Q: The target is a NUDIX domain-containing protein from Chloroflexota, possibly just one domain of it.

Target sequence: MNVKNLSIRPYLYPRAISWKRTMARLMYLPGMEWAMRLGVKMVVPRHRVGVALVALDDENRVFLLRHVFHPAAPWGLPAGWLERKESPADGILRELREETGLTAVLGQPLSIEYSDIANHIGIVYTGQIQPGTPQLSREILAAEWFPVDQIPDDVLPFTRDMIETAVTMKCEGAL

Starting binder: MLERFKAMSSEEQEAFYRDLQRQMLAANDAGEEPSPELVEAFNQILAYAMKDDPDLFAFIYFTR

Here is the predicted structure of the unmutated complex.
């Protein structure tokens, strides 16, 4: 329906008009606008955003990074926290570049989940890493491609779960 | 150490974990093996999160 064809009618009843006009005048008081802005800031929550990448190649191999921080389970996805004024897509591409110097073409988000402890949203992308030689950052000990049926035993469960989900969606044509 | 960690607030746990990361990076930057105590602290916290605290696990996963 075209908005220009809608009749613009006051939604106010005669008695309700008097009440609403009184409330509107109160909104013009000095300090009321400031108090409403403060109220919104106090009640609207903010969330951290974590981003990760499941990069599958045409041979069903997944790209994993060996981290210094997780000695019992060092293999994981390219990942990190989103920065200020950064889209999730830009964030994961930045993390990949910072960790490895590589670039990727992103596909659909595989997973969007919330977590209570860090008050964050996790977004996992699929994608394909473009050709290049890795230049690893100091916290990354190695970067390797693994066939999805030969994933190292020393990966975090989340990493394995996301790889399995991506493989399942690819096989079903959902990616 | 794990029982002390579990008694911490979420904010204290985050600070504690980031300090472990700083120590691990310092050892790696120096070309030194991290102390067994440092490695054990990481392993205990990770094992606890994977088994008993999925929200902590998610925090650990994205804290690079």
């Amino acid at each position: 329906m075209n908005v220009k064809n809608l009749s613009i009618r006051p939604y106010l009843y005669p008695r309700a008009i008097s009440w609403k006009r009184t409330m509107a005048r109160l909104m013009y008081l000095p300090g009321m606008e400031w108090a409403m802005r403060l109220g919104v800031k106090m009640v609207v929550p903010r969330h951290r955003v974590g981003v990760a990448l499941v990069a599958l190649d045409d041979e069903n191999r997944v790209f994993l990074l060996r981290h210094v921080f997780h000695p019992a389970a060092p293999w994981g996805l390219p990942a990190g926290w989103l920065e200020r004024k950064e889209s999730p897509a830009d964030g994961i591409l930045r993390e990949l570049r910072e960790e490895t110097g590589l670039t990727a073409v992103l596909g659909q988000p595989l997973s969007i989940e919330y977590s209570d402890i860090a008050n964050h949203i996790g977004i996992v992308y699929t994608g394909q890493i473009q050709p290049g030689t890795p230049q690893l950052s100091r916290e990354i000990l190695a970067a390797e491609w693994f066939p999805v049926d030969q994933i190292p035993d020393d990966v975090l469960p989340f990493t394995r779960d996301m790889i399995e989900t991506a493989v399942t969606m690819k096989c079903e044509g959902a990616l | 150490m794990l029982e002390r960690f579990k008694a911490m607030s979420s904010e204290e746990q985050e600070a504690f974990y980031r300090d472990l990361q700083r120590q691990m990076l310092a050892a790696n930057d120096a070309g030194e093996e991290p102390s067994p105590e440092l490695v054990e602290a990481f392993n205990q916290i990770l094992a606890y999160a994977m088994k008993d605290d999925p929200d902590l696990f998610a925090f650990i996963y994205f804290t690079r």

A: Every structure and binding effect here comes from computer prediction, not from measurement.

Q: In the first trial, is the binder swap D53L predicted to gain affinity?

A: No, predicted affinity falls. The binder's Asp53 sits in a loop and only grazes the target's Ile117. With leucine there, the binder cannot be placed reliably. Aspartate may help shape the loop, but so faint a contact does not explain the loss.

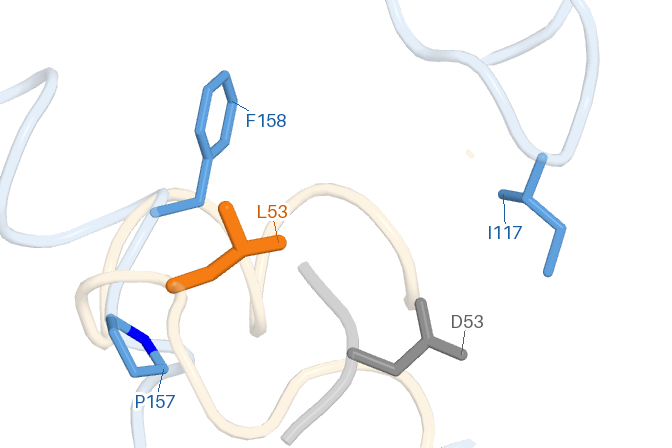
D53L overlaid on the earlier pose near Ile117, Pro157 and Phe158, with the old side chain gray, the new one orange and target residues blue. Throughout, dashed lines are the polar contacts of just the one model drawn; the text counts only contacts that most of the models share.

Q: Should a variant with L46Y, F62Y and R64T outperform the running best?

A: No, it is predicted to underperform. Tyr46 keeps leucine's contact with the target's Leu156 and adds a hydrogen bond to His70. Tyr62 gains the target's Gly80 but loses Ala79, His120 and Phe158, while Thr64 gives up arginine's hydrogen bonds to the target's His67 and Leu77. A hydroxyl may suit the largely nonpolar pocket around position 62 poorly, but no swap can be singled out.

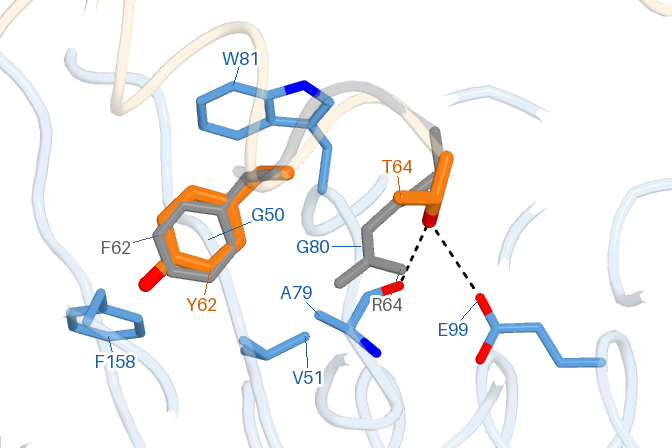
F62Y and R64T with the target's Gly50, Val51, Ala79, Trp81 and Phe158.

Q: Is V39F with M50Y and F57W a predicted improvement or regression?

A: A large regression. The binder's Val39 rests on the target's Pro71, Met50 on Pro157, and Phe57 on Leu156, Pro157 and Phe158. Enlarging all three leaves no dependable pose, perhaps because the bulk crowds these surfaces.

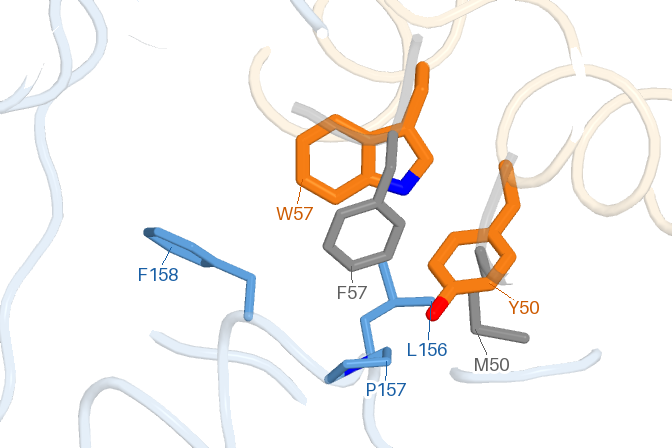
F57W and M50Y beside the target's Leu156, Pro157 and Phe158.

Q: Is D55F expected to raise affinity?

A: No, it is expected to lower it. Asp55, in the binder's fourth helix, touches the target's Ile117 and lies near the like-charged Asp116. Phenylalanine removes that charge, yet the binding position becomes uncertain. The site may prefer a small polar residue.

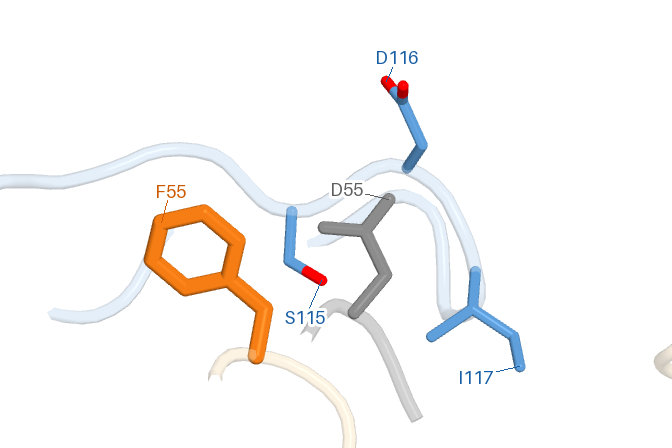
D55F overlaid on the earlier pose near the target's Ser115, Asp116 and Ile117.

Q: Does Q21W with V39W and Y61E beat the running best in the prediction?

A: No, it falls far behind, with no trustworthy pose. The binder's Gln21 and Val39 originally meet the target's Phe69 and Pro71. Tyr61 lies against the target's Leu77, Leu156 and Phe158 and hydrogen-bonds to Thr159 and the Leu77 backbone. Putting a charge among those nonpolar groups could be costly, though the tryptophans may also contribute.

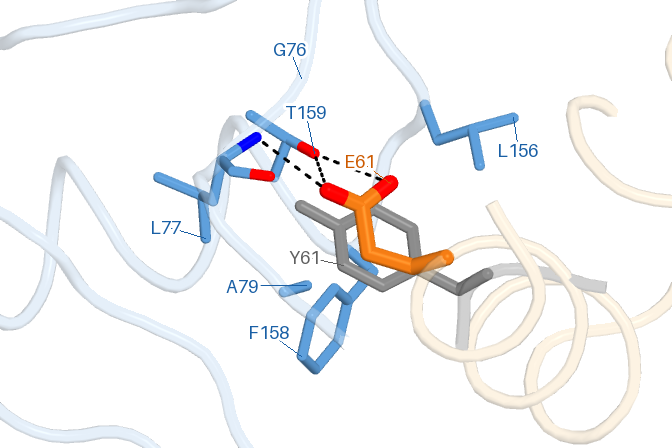
Y61E among the target's Leu77, Leu156, Phe158 and Thr159.

Q: For modelled binding, is L25W a step forward or back?

A: A step back. Leu25, in the binder's second helix, fits against the target's Phe69 and Glu139. Tryptophan leaves the docking unresolved, possibly because its rigid rings need more room.

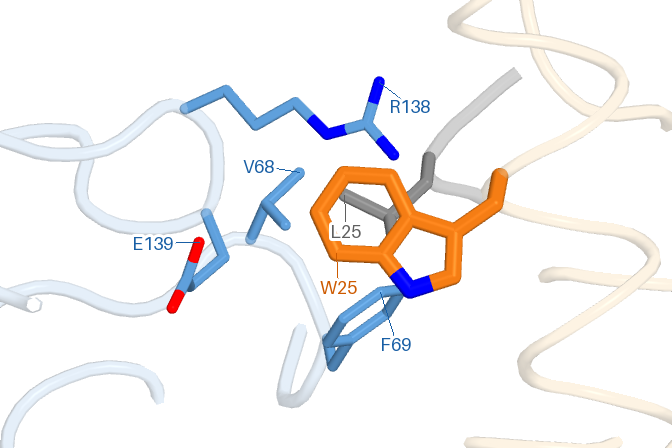
L25W near the target's Val68, Phe69, Arg138 and Glu139.

Q: Does M50Y alone increase predicted affinity?

A: No, it reduces it. At this third-helix position, tyrosine meets the target's Pro157 just as methionine does, so the ring adds bulk without finding a new partner. The drop is smaller than with V39F and F57W included, suggesting that at least one of those also hurts.

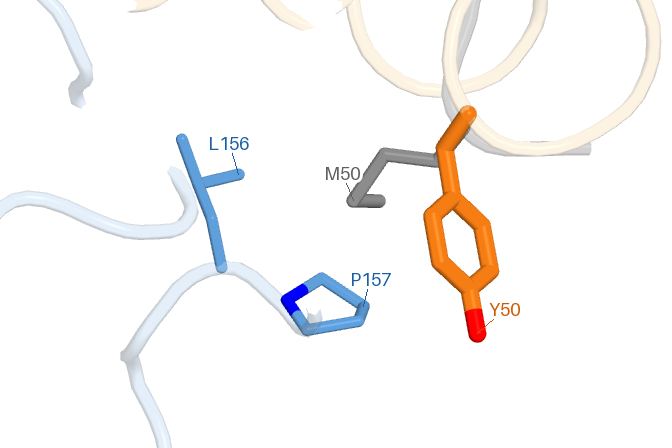
M50Y beside the target's Leu156 and Pro157.

Q: Is Y17P expected to outperform the running best?

A: No, it is expected to do far worse. The binder's Tyr17 only brushes the target's His70, but it lies within the second helix. Proline cannot donate a backbone hydrogen bond and may distort that helix, which would account for the lack of a convincing pose.

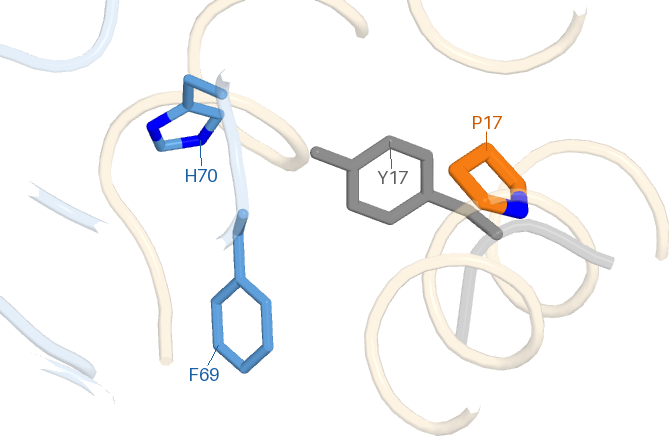
Y17P overlaid on the earlier pose near the target's Phe69 and His70.

Q: Is L46I a predicted improvement or regression?

A: An improvement, and it becomes the running best. In the third helix, leucine leans on the target's Leu156, whereas isoleucine meets His70. The binder's Pro54 now touches the target's Ile117, and Asp55 shifts from Ile117 to hydrogen-bond with the Asn119 backbone. Some contacts go, including Asn28's bond to the target's Arg138. Moving the side chain's branch point seems to seat the binder a little differently.

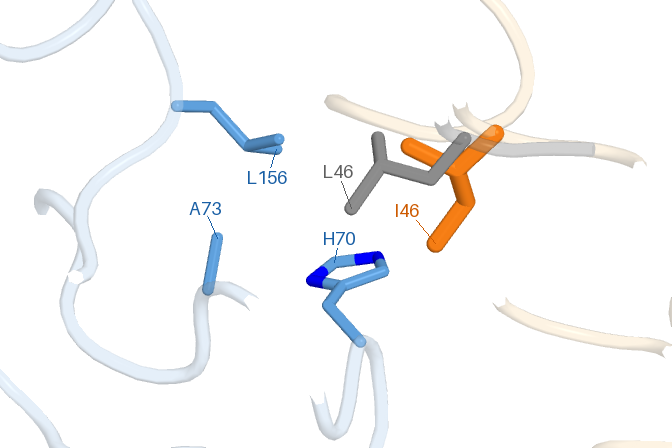
L46I with the target's His70, Ala73 and Leu156.

Q: On that background, is F42M predicted to add affinity?

A: Yes, and it is carried forward. Methionine covers the same target residues as phenylalanine, Phe69 and Pro71. The binder's Tyr17 gains a hydrogen bond to the Phe69 backbone, and Asn43 settles against the target's Ala72. A slimmer side chain in the third helix may let its neighbours approach this loop more closely.

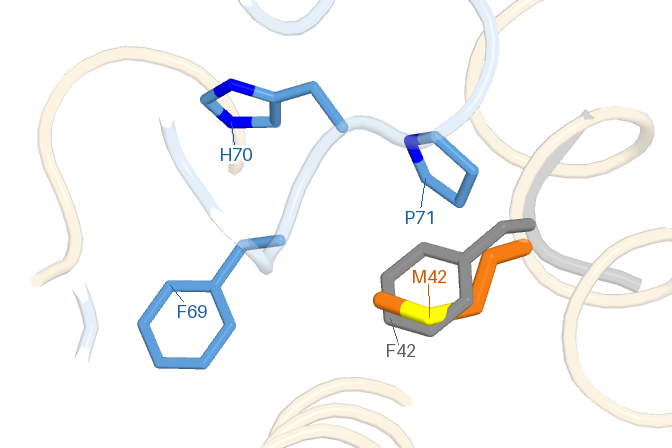
F42M beside the target's Phe69, His70 and Pro71.

Q: Should T63M bind better than the running best?

A: No, it is modelled as far weaker. Thr63, in the binder's tail, hydrogen-bonds to the target's Trp81, while methionine merely rests against it. The binder's Asp55 also loses the target's Ala118 and Asn119. The threonine hydroxyl probably helps hold this end in place.

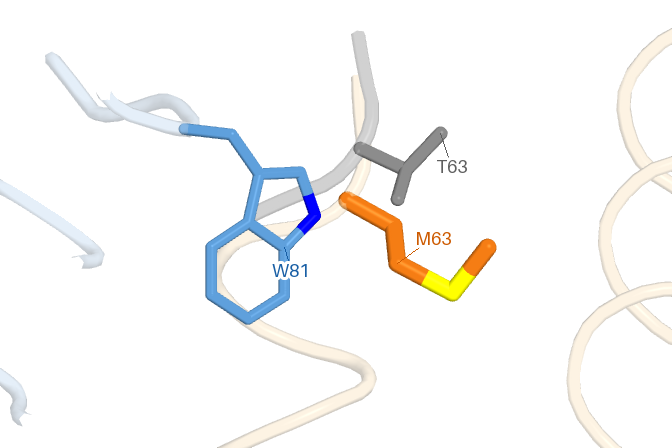
T63M next to the target's Trp81.

Q: Does E14Q improve or worsen computed binding?

A: It worsens it greatly. Glu14, in the binder's second helix, forms a salt bridge with the target's Arg48. Glutamine is similar in size but neutral, and makes no lasting contact. The binder's Asp55 and Ala58 also lose contacts with the target's Asn119 and His120, respectively. The charge appears to be an anchor.

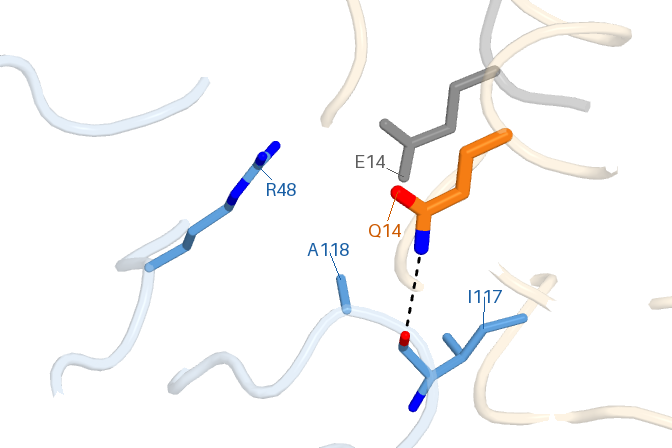
E14Q near the target's Arg48, Ile117 and Ala118.

Q: Is R64I a predicted gain in affinity?

A: No, affinity is about unchanged, and arginine stays. The binder's terminal Arg64 hydrogen-bonds to the target's His67 and the backbones of Leu77 and Ala79, and pairs with Glu99. Isoleucine only touches His67. The contacts don't explain the tie, though they suggest that even well-connected residues can be replaceable.

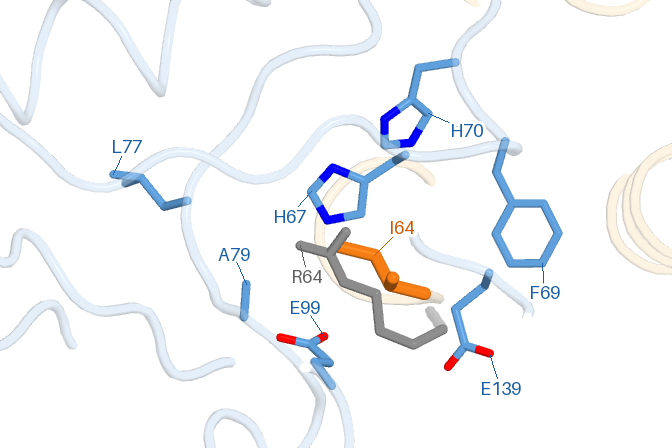
R64I with the target's His67, Leu77, Ala79 and Glu99.

Q: Is M42T with M50S and Y61W expected to outperform the running best?

A: No, it is expected to trail badly, and no clear pose emerges. Small polar residues replace the methionines that cover the target's Phe69, Pro71 and Pro157. Tryptophan also lacks the hydroxyl with which the binder's Tyr61 can bond to the target's Thr159. Any of these could be responsible.

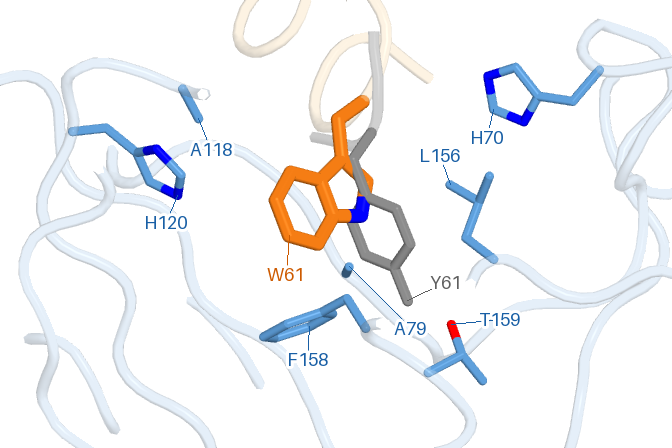
Y61W near the target's His70, Leu156, Phe158 and Thr159.

Q: Is T63F an improvement or a regression in the model?

A: A large regression. The hydrogen bond to the target's Trp81 disappears, and phenylalanine finds no steady partner. The binder shifts, making some new contacts but losing Glu14's salt bridge to the target's Arg48. As with methionine, nonpolar bulk seems a poor substitute for threonine's hydroxyl.

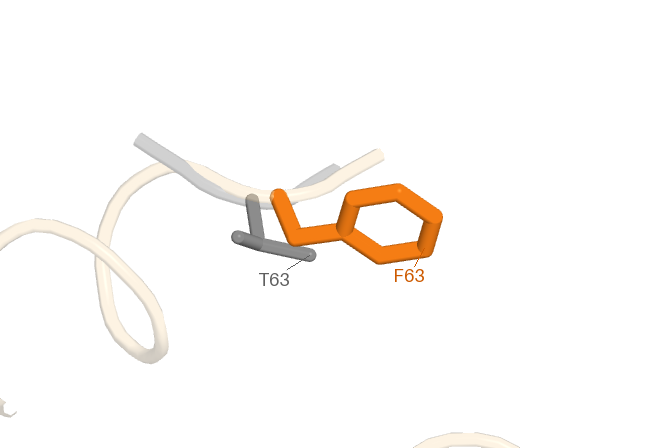
T63F with the old binder overlaid on the new pose and no target residue close enough to draw.

Q: Does M42L raise predicted affinity?

A: Yes, and it becomes the running best. Leucine keeps the target's Pro71 but leaves Phe69, and the binder's Tyr17 loses its bond to that residue's backbone. These losses don't explain the gain. Leucine may simply offer a compact nonpolar fit with less flexibility than methionine.

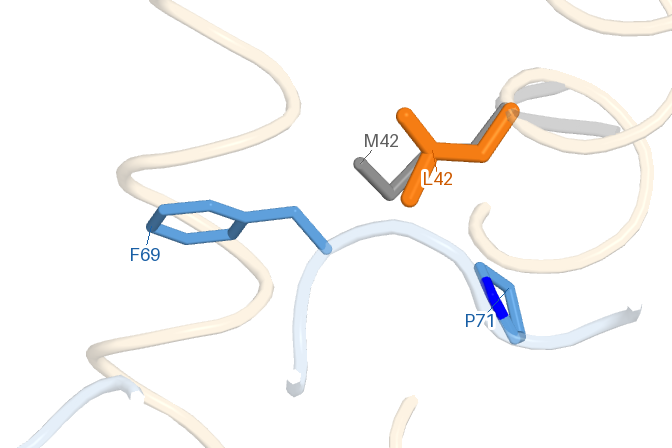
M42L beside the target's Phe69 and Pro71.

Q: Should Q21M with M50T and D52N outperform the running best?

A: Yes, it is predicted to, and all three are kept. Met21 gives the target's Phe69 a less polar partner than glutamine, and Thr50 still meets the target's Pro157. Asn52, like the aspartate before it, makes no stable contact. The binder's Tyr17 regains its bond to Phe69, Pro54 reaches the target's Ser115, and Asp55 hydrogen-bonds to the target's His120. The credit belongs to the combination.

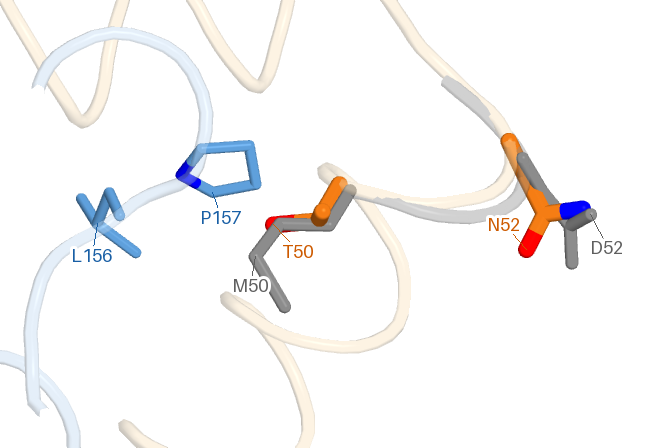
M50T and D52N with the target's Leu156 and Pro157.

Q: Is I60Y a predicted improvement or regression?

A: A large regression. Ile60, in the binder's fourth helix, hydrogen-bonds through its backbone to the target's His70, which tyrosine hardly reaches. The binder's Tyr17, Pro54 and Asp55 lose contacts too. Since tyrosine offers the same backbone groups, its larger side chain probably displaces the helix.

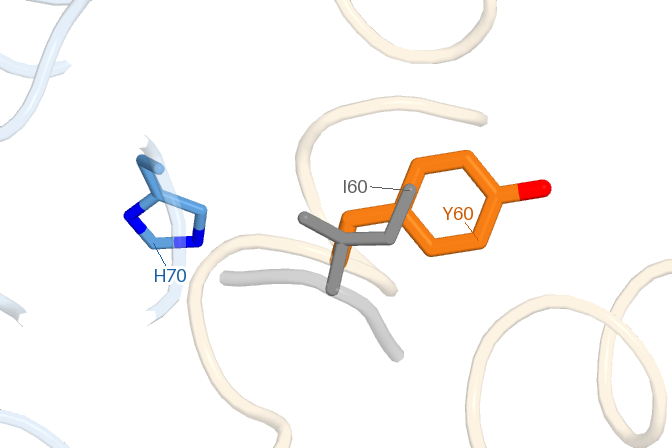
I60Y next to the target's His70.

Q: Is F59Q expected to gain affinity?

A: No, expected affinity drops sharply. In the running best, the binder's Phe59 only skims the target's Arg48 and Trp81, as does glutamine. The binder's Met24 gains the target's Pro71, but Tyr17, Pro54 and Asp55 again lose contacts. The direct contacts explain little, so the ring may instead support the binder's own shape.

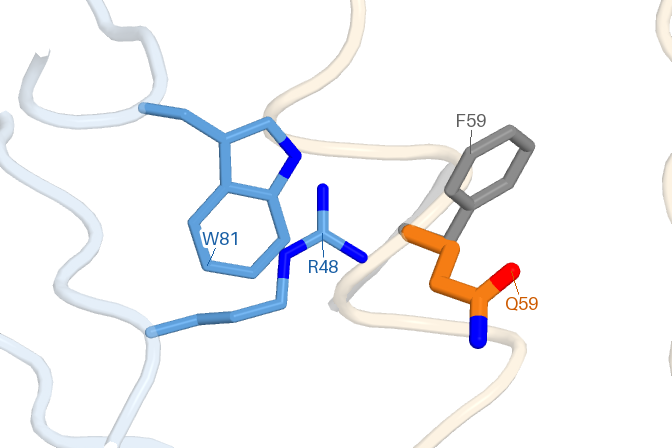
F59Q near the target's Arg48 and Trp81.

Q: Which design is best overall?

A: The one carrying Q21M, F42L, L46I, M50T and D52N. It is predicted to bind far better than the start, with a confidently modelled interface.

Final binder: MLERFKAMSSEEQEAFYRDLMRQMLAANDAGEEPSPELVEALNQIIAYATKNDPDLFAFIYFTR

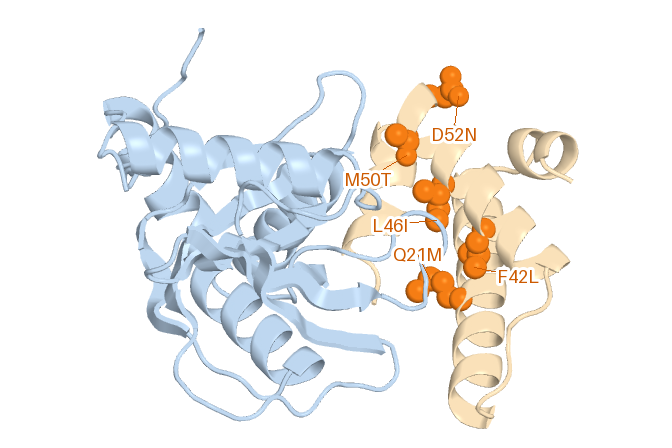
The final complex, with the target pale blue, the binder pale orange and side chains that differ from the start as orange spheres.

Q: What does this target want from a binder?

A: The predictions favor a negative charge at binder position 14 for the target's Arg48, and a small hydrogen-bonding residue at 63 for Trp81. They favor moderate nonpolar side chains along the target's loop from Phe69 to Pro71: leucine at 42, isoleucine at 46 and, as part of a combination, methionine at 21.

The binder's Phe57, Tyr61 and Phe62 cover the largely nonpolar surface around the target's Ala79, Trp81 and Phe158, though they are only ever changed alongside other swaps. The predictions also favor keeping the binder's Asp53, Asp55, Phe59 and Ile60, while position 64 tolerates isoleucine. They disfavor proline at 17, larger aromatic residues at 25, 50, 55 and 60, and nonpolar bulk at 63.